The target was the PH domain of the serine/threonine-protein kinase akt-2 from Caenorhabditis elegans.

Target sequence: DIVIESWLHKKGEHIRNWRPRYFILFRDGTLLGFRSKPKEDQPLPEPLNNFMIRDAATVCLDKPRPNMFIVRCLQWTTVIERTFYADSADFRQMWIEAIQAVSS

Starting minibinder: SLKRSKLRKRINKAAEKIKKKARKAFKALKKTNDKKEKKRLEKELRRLMKILNKLKKEAKDDPELAEEVEKVIDILADGDN

Here is the predicted structure of the unmutated complex.
């Protein structure tokens, strides 16, 4: 079910600070973000972020922070854009590949 | 001590005010289509977050109080999908 999971920093939409969130991408395109890593032996807590990855485009950039990427995707009838950075270029690439895989 | 008690009272009061203002702002953001109003509300939320971070610093030597301030910070962050 899970394609990839790890910590990412996500940029807020109204308060444009970077926030650490634990993200889990499922094969069906569901992308959930949590305040802390969910425990394996417990049901998933209420997510702070809940997106459906569909028709996604990604853009990589390294300014103002290294290992950034932007995901642009369709949420029902509205295109949204969300900005993240990963702990390494390798993790960024893994996330981009995973997102592209579920969105096609 | 009395000094610590007064600090706790002041910080808790300020944090509660901010929580109420933030909830009102997020509610208004859900309703508005006006770009100018959206920008104004976003500026207000950023101002409130700055105040909360200051309060957290003032509470640094009181872990229970710092945790209460952090809960309000989380409320603002959680409301900003």
């Amino acid at each position: 079910d899970i394609v990839i999971e790890s910590w990412l920093h996500k940029k807020g939409e109204h308060i444009r600070n970077w926030r650490p969130r634990y993200f889990i991408l499922f094969r069906d395109g569901t992308l959930l973000g949590f305040r802390s890593k969910p425990k394996e032996d417990q049901p998933l807590p209420e997510p702070l972020n809940n997106f459906m990855i569909r028709d996604a485009a990604t853009v990589c950039l390294d300014k103002p922070r290294p290992n950034m990427f932007i995901v642009r995707c369709l949420q029902w009838t509205t295109v949204i854009e969300r900005t993240f950075y990963a702990d390494s270029a390798d993790f960024r690439q893994m996330w981009i590949e995973a997102i592209q895989a579920v969105s096609s | 001590s009395l000094k610590r008690s007064k600090l706790r009272k002041r910080i808790n009061k300020a944090a509660e005010k901010i929580k109420k203002k933030a909830r009102k702002a997020f509610k208004a953001l859900k309703k508005t289509n006006d770009k100018k109003e959206k920008k104004r509300l976003e500026k207000e939320l950023r101002r409130l977050m700055k105040i909360l971070n200051k309060l957290k610093k003032e509470a640094k030597d009181d872990p229970e109080l710092a945790e209460e301030v952090e809960k309000v910070i989380d409320i603002l962050a959680d409301g900003d999908n």

All structures and outcomes here were computed by a structure prediction model, and real binding may differ.

The first step combined K3V, L29F and D80P in the binder. Lys3 had no steady contact, and Leu29 in helix 1 rested against target His14. Asp80, in the C-terminal tail, hydrogen bonded to the target's backbone from Glu13 to Ile15 and formed a salt bridge with its Arg19. The variant ranked far worse than the start and was dropped. It could not be placed confidently on the target, and the three mutations' effects could not be separated.

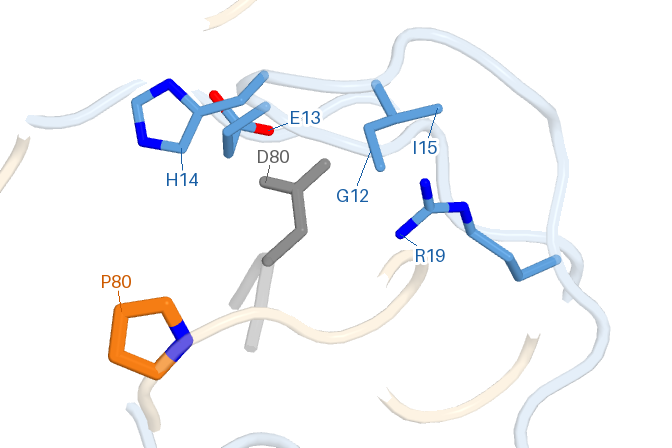
D80P overlaid on the earlier pose near target Gly12 to Ile15 and Arg19, with the old side chain gray, the new one orange and target residues blue. Each close-up shows one of several predicted models, with close polar atoms joined by dashes; some don't hold up in repeat predictions, and the text doesn't count them.

Next came N53E in helix 2 and E70Q in helix 3, where neither original residue had a steady contact. The modelled interface improved, making this the current lead. The new side chains made no steady contact either, so the contacts offered no direct explanation. Elsewhere, binder Ala77 gained a backbone hydrogen bond to target Arg21, and Asp80 added contacts with target Ile15 and Arg16, while Asn81 left target Phe51.

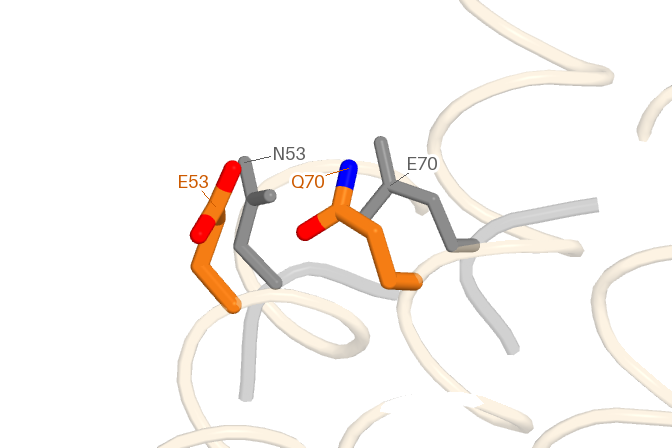
E70Q and N53E, with no target residue close enough to draw.

F26D, L29T and E42L changed three binder residues that packed around target His14, with Glu42 also hydrogen bonding to it. This ranked far worse than the current lead. No reliable pose emerged, plausibly because the histidine lost an aromatic neighbor, a hydrophobic wall and a polar partner all at once.

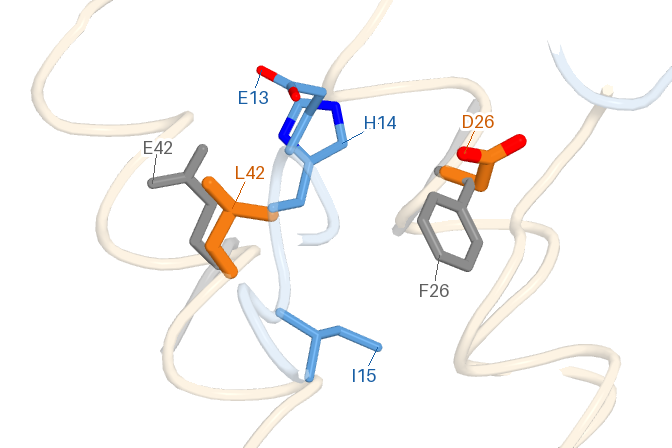
F26D and E42L overlaid on the earlier pose beside target Glu13, His14 and Ile15.

The next step was L29K alone, replacing the leucine that lay against target His14. The modelled interaction got much weaker, leaving the binder's placement uncertain. Lysine is long, flexible and charged, and it probably could not supply the compact nonpolar surface that leucine had offered the ring.

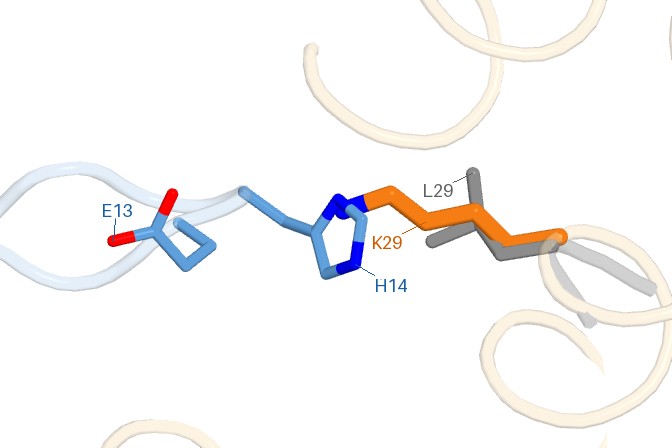
L29K overlaid on the earlier pose near target Glu13 and His14.

E42R, D78E and N81D followed. Glu42 hydrogen bonded to target His14, Asp78 paired with target Arg35 and touched target Leu48, and the terminal Asn81 hydrogen bonded to target Lys10 and the Leu48 backbone. The variant ranked worse and was set aside. Arg42 kept the His14 contacts, but Glu78 lost the salt bridge and Asp81 only brushed the surface. Binder Ala77 and Asp80 gained bonds to target Arg19, which apparently did not compensate for a looser fit around positions 78 and 81.

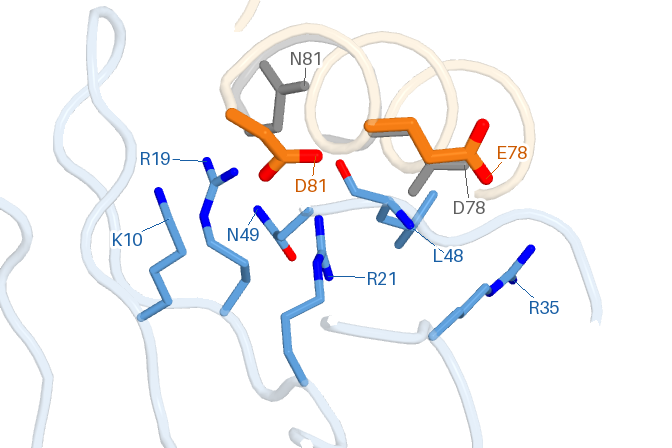
N81D and D78E near target Lys10, Arg19, Arg21, Arg35, Leu48 and Asn49.

A77K and D80M were then tried together. Ala77, in helix 3, sat against target Arg19 and bonded through its backbone to target Arg21, while Asp80 hydrogen bonded along the target's His14 loop. The modelled interface deteriorated sharply, with no dependable pose. A long, positive lysine beside two arginines was a plausible cause, though the methionine may have contributed.

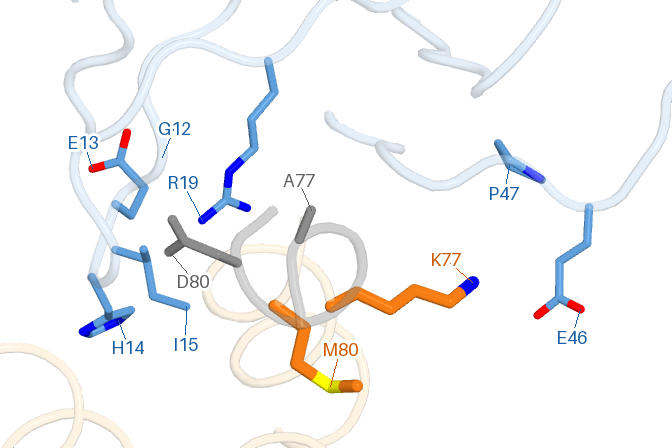
D80M and A77K near target Gly12 to Ile15, Arg19, Glu46 and Pro47.

Another step brought L29H, D74K and L76Y. Leu29 touched target His14, Asp74 formed a salt bridge with target Arg35, and Leu76 just grazed target Ile15. The result ranked far below the current lead, and its binding position was unresolved. Reversing the charge opposite Arg35 could have introduced repulsion, but losing Leu29 or fitting in a bulky tyrosine could also have been responsible.

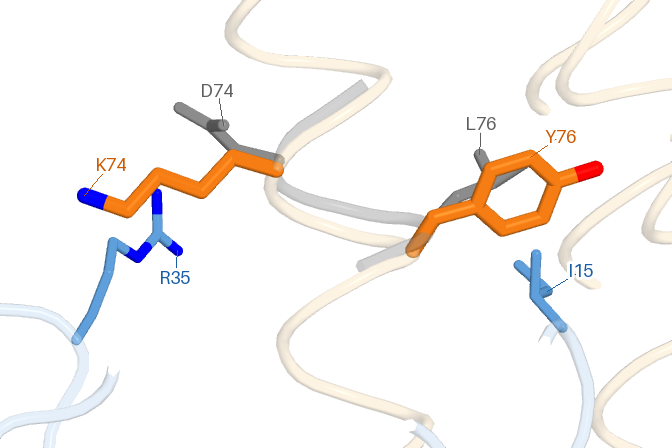
D74K and L76Y overlaid on the earlier pose near target Ile15 and Arg35.

F26Y and L29Q altered the two helix 1 residues that lined target His14. The modelled interaction became far weaker, and the model did not settle on a pose. Both mutations added polar groups to a nonpolar patch, which may have made it costlier to bury against the histidine.

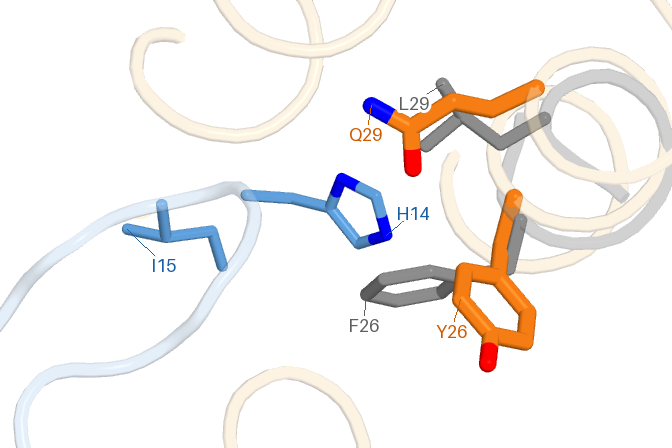
F26Y and L29Q overlaid on the earlier pose beside target His14 and Ile15.

Then came E42I, A77G and D78W. Glu42 bonded to target His14, Ala77 contacted target Arg19 and Arg21, and Asp78 paired with target Arg35. This combination ranked much worse and gave no trustworthy complex. Isoleucine could not keep the side-chain hydrogen bond, tryptophan could not keep the salt bridge, and glycine tends to loosen helices, so any of them might have mattered.

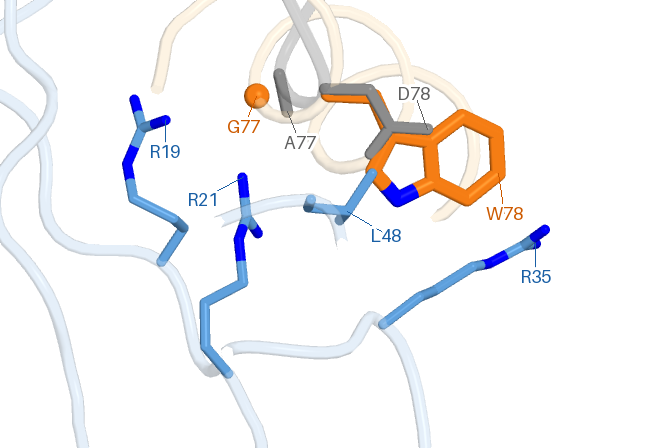
D78W and A77G near target Arg19, Arg21, Arg35 and Leu48.

K38E, L45F and D80E made up the next step. In helix 2, Lys38 lightly touched target His14 and Leu45 packed against target Ile15, while Asp80 in the tail bonded to the same loop's backbone. The modelled interface deteriorated badly, and the pose became uncertain. Phenylalanine or the longer glutamate may have crowded the loop, although neither was tested alone.

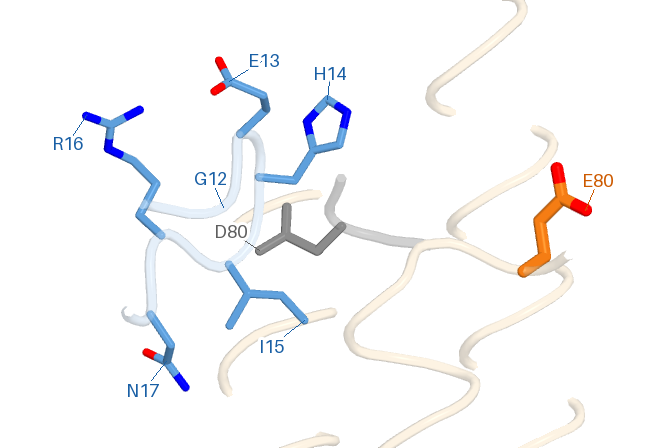
D80E overlaid on the earlier pose along target Gly12 to Asn17.

L45K and R46A replaced two helix 2 neighbors of target Ile15, of which Arg46 also hydrogen bonded to the target's His14 backbone. The pair ranked far worse, without a credible placement. The likely problem was poorer hydrophobic cover for the isoleucine, with a charge on one side and only a methyl group on the other.

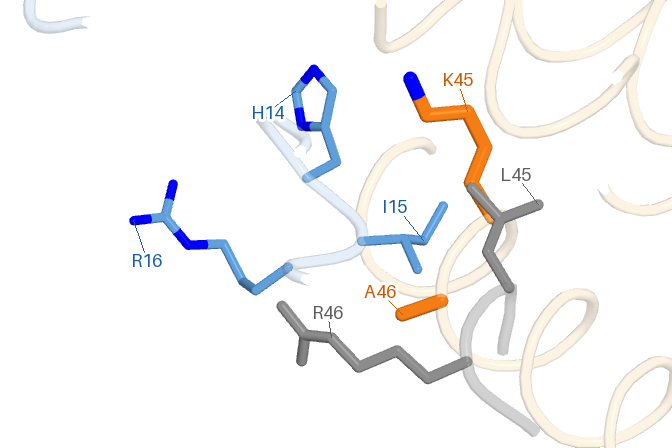
L45K and R46A beside target His14, Ile15 and Arg16.

F26M by itself changed the phenylalanine that packed against target His14. The modelled interaction weakened greatly, and no firm pose remained. Methionine is also hydrophobic, so this suggested that the position needed the shape of a flat, rigid ring, either to meet the histidine or to brace the binder's helices.

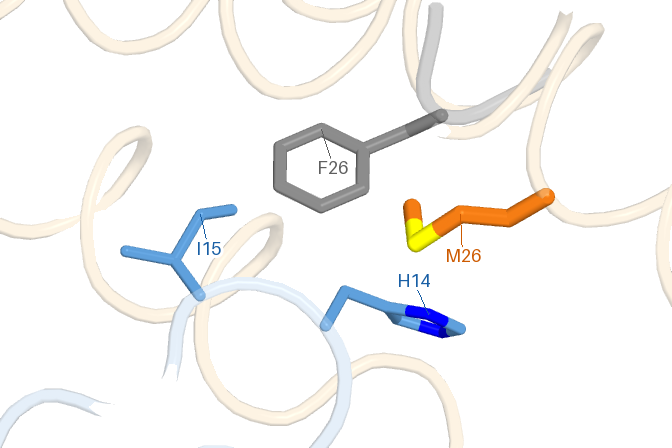
F26M beside target His14 and Ile15.

D80P was then made alone, removing the aspartate that hydrogen bonded to the target's backbone from Glu13 to Arg16. It ranked far better and became the current lead. Pro80 simply packed against target His14, and the surrounding contacts shifted. Binder Glu67 and Gln70 engaged target Arg35, and Asp74 paired with target Arg21, while the hydrogen bonds from Arg46 and Ala77 disappeared.

Proline may have stiffened the tail and given the histidine a nonpolar face, without the cost of stripping water from a carboxylate. Its hydrogen bonds had made Asp80 look essential, but it was dispensable. This also suggested that the first step had suffered from another of its mutations, although the background had changed since then.

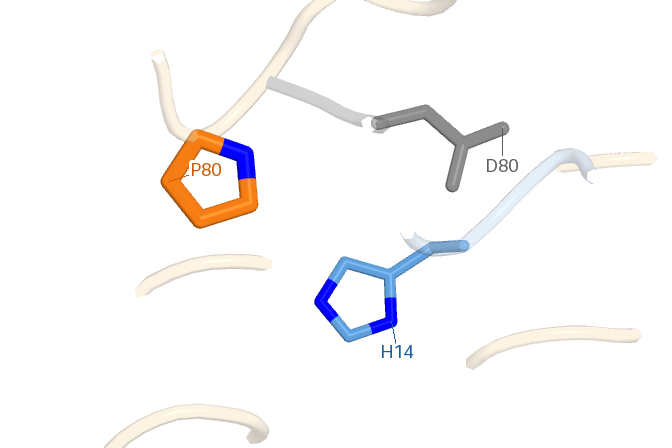
D80P beside target His14, with the earlier binder overlaid on the variant's pose.

N33S, R46V and L48Q came next. Of these binder residues, only Arg46 had a steady contact, packing against target Ile15. The modelled interface improved, and all three were carried into the current lead. Val46 kept the Ile15 contact, while Ser33 and Gln48 made no steady ones. A compact, branched hydrophobe may have suited the isoleucine better than an arginine that had already lost its hydrogen bond, but no variant isolated that effect.

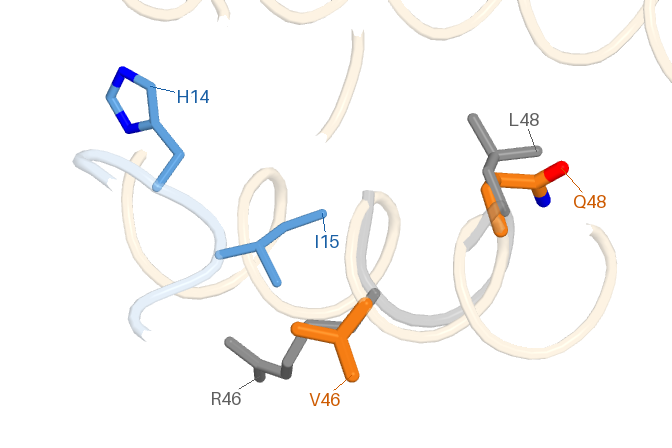
R46V and L48Q near target His14 and Ile15.

K3V was tested alone, at a helix 1 lysine with no steady target contact. The ranking was essentially unchanged, and the mutation was not kept. Valine stayed clear of the target too, leaving L29F as the likeliest source of trouble in the first step.

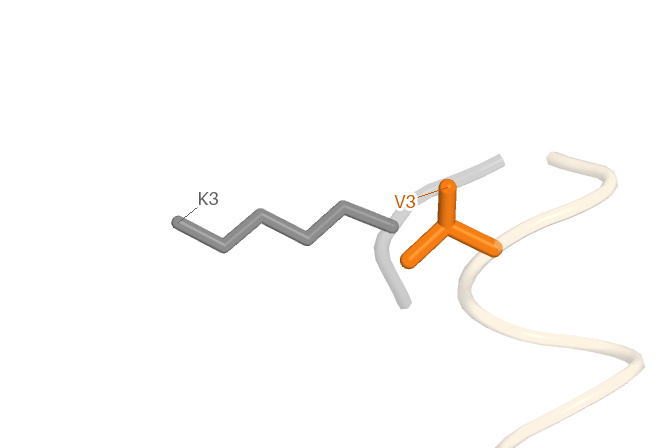
K3V, with no target residue near enough to show.

K3V was next paired with K71R. Lys3 lay away from the interface, and Lys71 in helix 3 only skimmed target Arg35. The modelled interaction stayed about as strong, so the current lead stood. Val3 made no steady contact, and Arg71 kept the same charge and marginal contact as lysine.

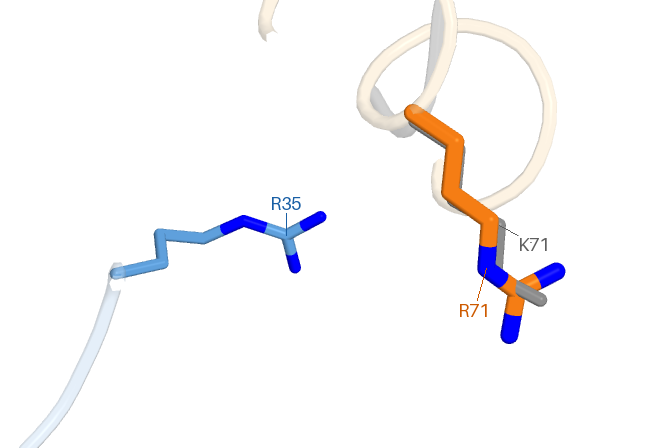
K71R near target Arg35.

F26M and E67Q changed the ring against target His14 and the glutamate that now paired with target Arg35. The variant ranked far worse, and its pose was unreliable. F26M had done this alone in an earlier design, so the result said little about the value of the Glu67 salt bridge.

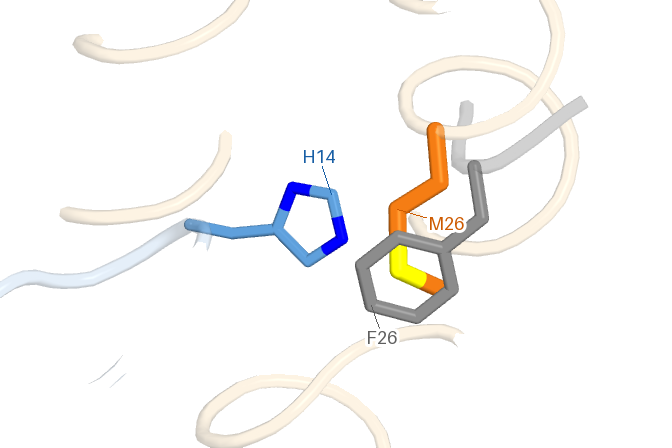
F26M beside target His14.

K71R was also run alone, at the lysine on the fringe of target Arg35. It ranked about level with the current lead and was not adopted. The arginine again made only glancing contact, suggesting that either basic residue was tolerated at this edge.

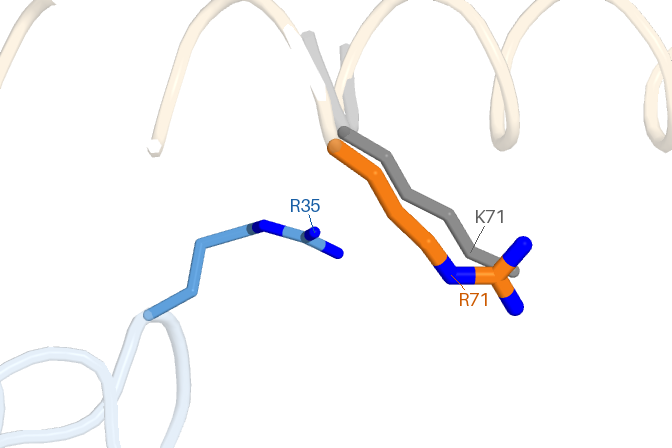
K71R on its own, next to target Arg35.

L45E and A77D placed acids where Leu45 had packed against target Ile15 and Ala77 against target Arg19. The modelled interface deteriorated severely, with no convincing pose. A carboxylate beside the isoleucine was probably costly. Aspartate could in principle have paired with Arg19, but it may have fitted poorly in alanine's space, and the two effects could not be separated.

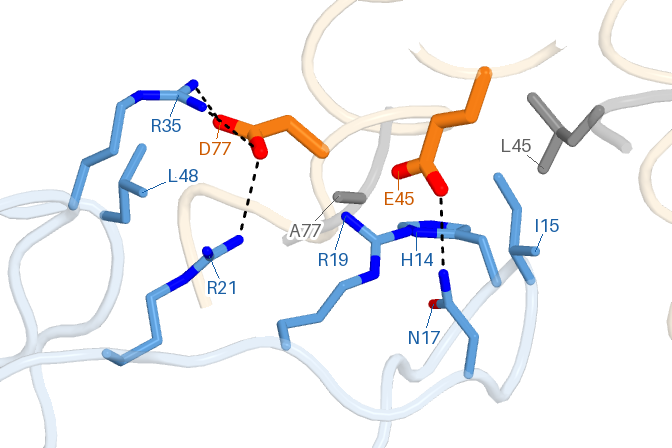
A77D and L45E near target His14, Ile15, Arg19, Arg21 and Arg35.

The best design carried N33S, R46V, L48Q, N53E, E70Q and D80P. It ranked far better than the start and had a confidently predicted interface.

Final sequence: SLKRSKLRKRINKAAEKIKKKARKAFKALKKTSDKKEKKRLEKELVRQMKILEKLKKEAKDDPELAEEVQKVIDILADGPN

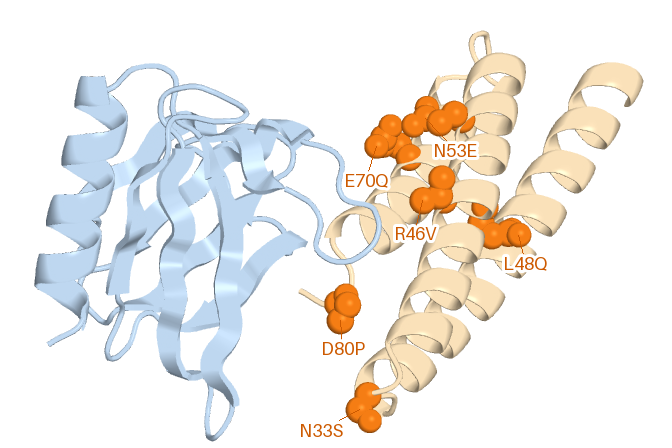
The whole final complex, with the target pale blue, the binder pale orange and side chains that differ from the start as orange spheres.

The predictions favored a close, largely nonpolar pocket for the target's His14 and Ile15. His14 was surrounded by binder Phe26, Leu29 and Pro80, with a hydrogen bond from Glu42. Single mutations gave the clearest support to phenylalanine at 26, leucine at 29 and proline at 80. Ile15 was covered by the aliphatic side chains of binder Leu45, Val46, Met49 and Leu76.

On the target's basic patch, the best model placed acids from helix 3, with binder Glu67 and Asp74 pairing with target Arg35 and Asp78 with target Arg21. Binder Gln70 also lay against Arg35, the small Ala77 sat against target Arg19, and Asn81 hydrogen bonded to target Asn50 and Arg82. These preferences were less certain, since they were only tested in combinations or not at all.

The predictions argued against giving up the ring at binder position 26 or putting a charge at 29. More tentatively, they disfavored other replacements at 29, charge or bulk at 45, anything but alanine among the residues tried at 77, and losing the acids that faced the target's arginines.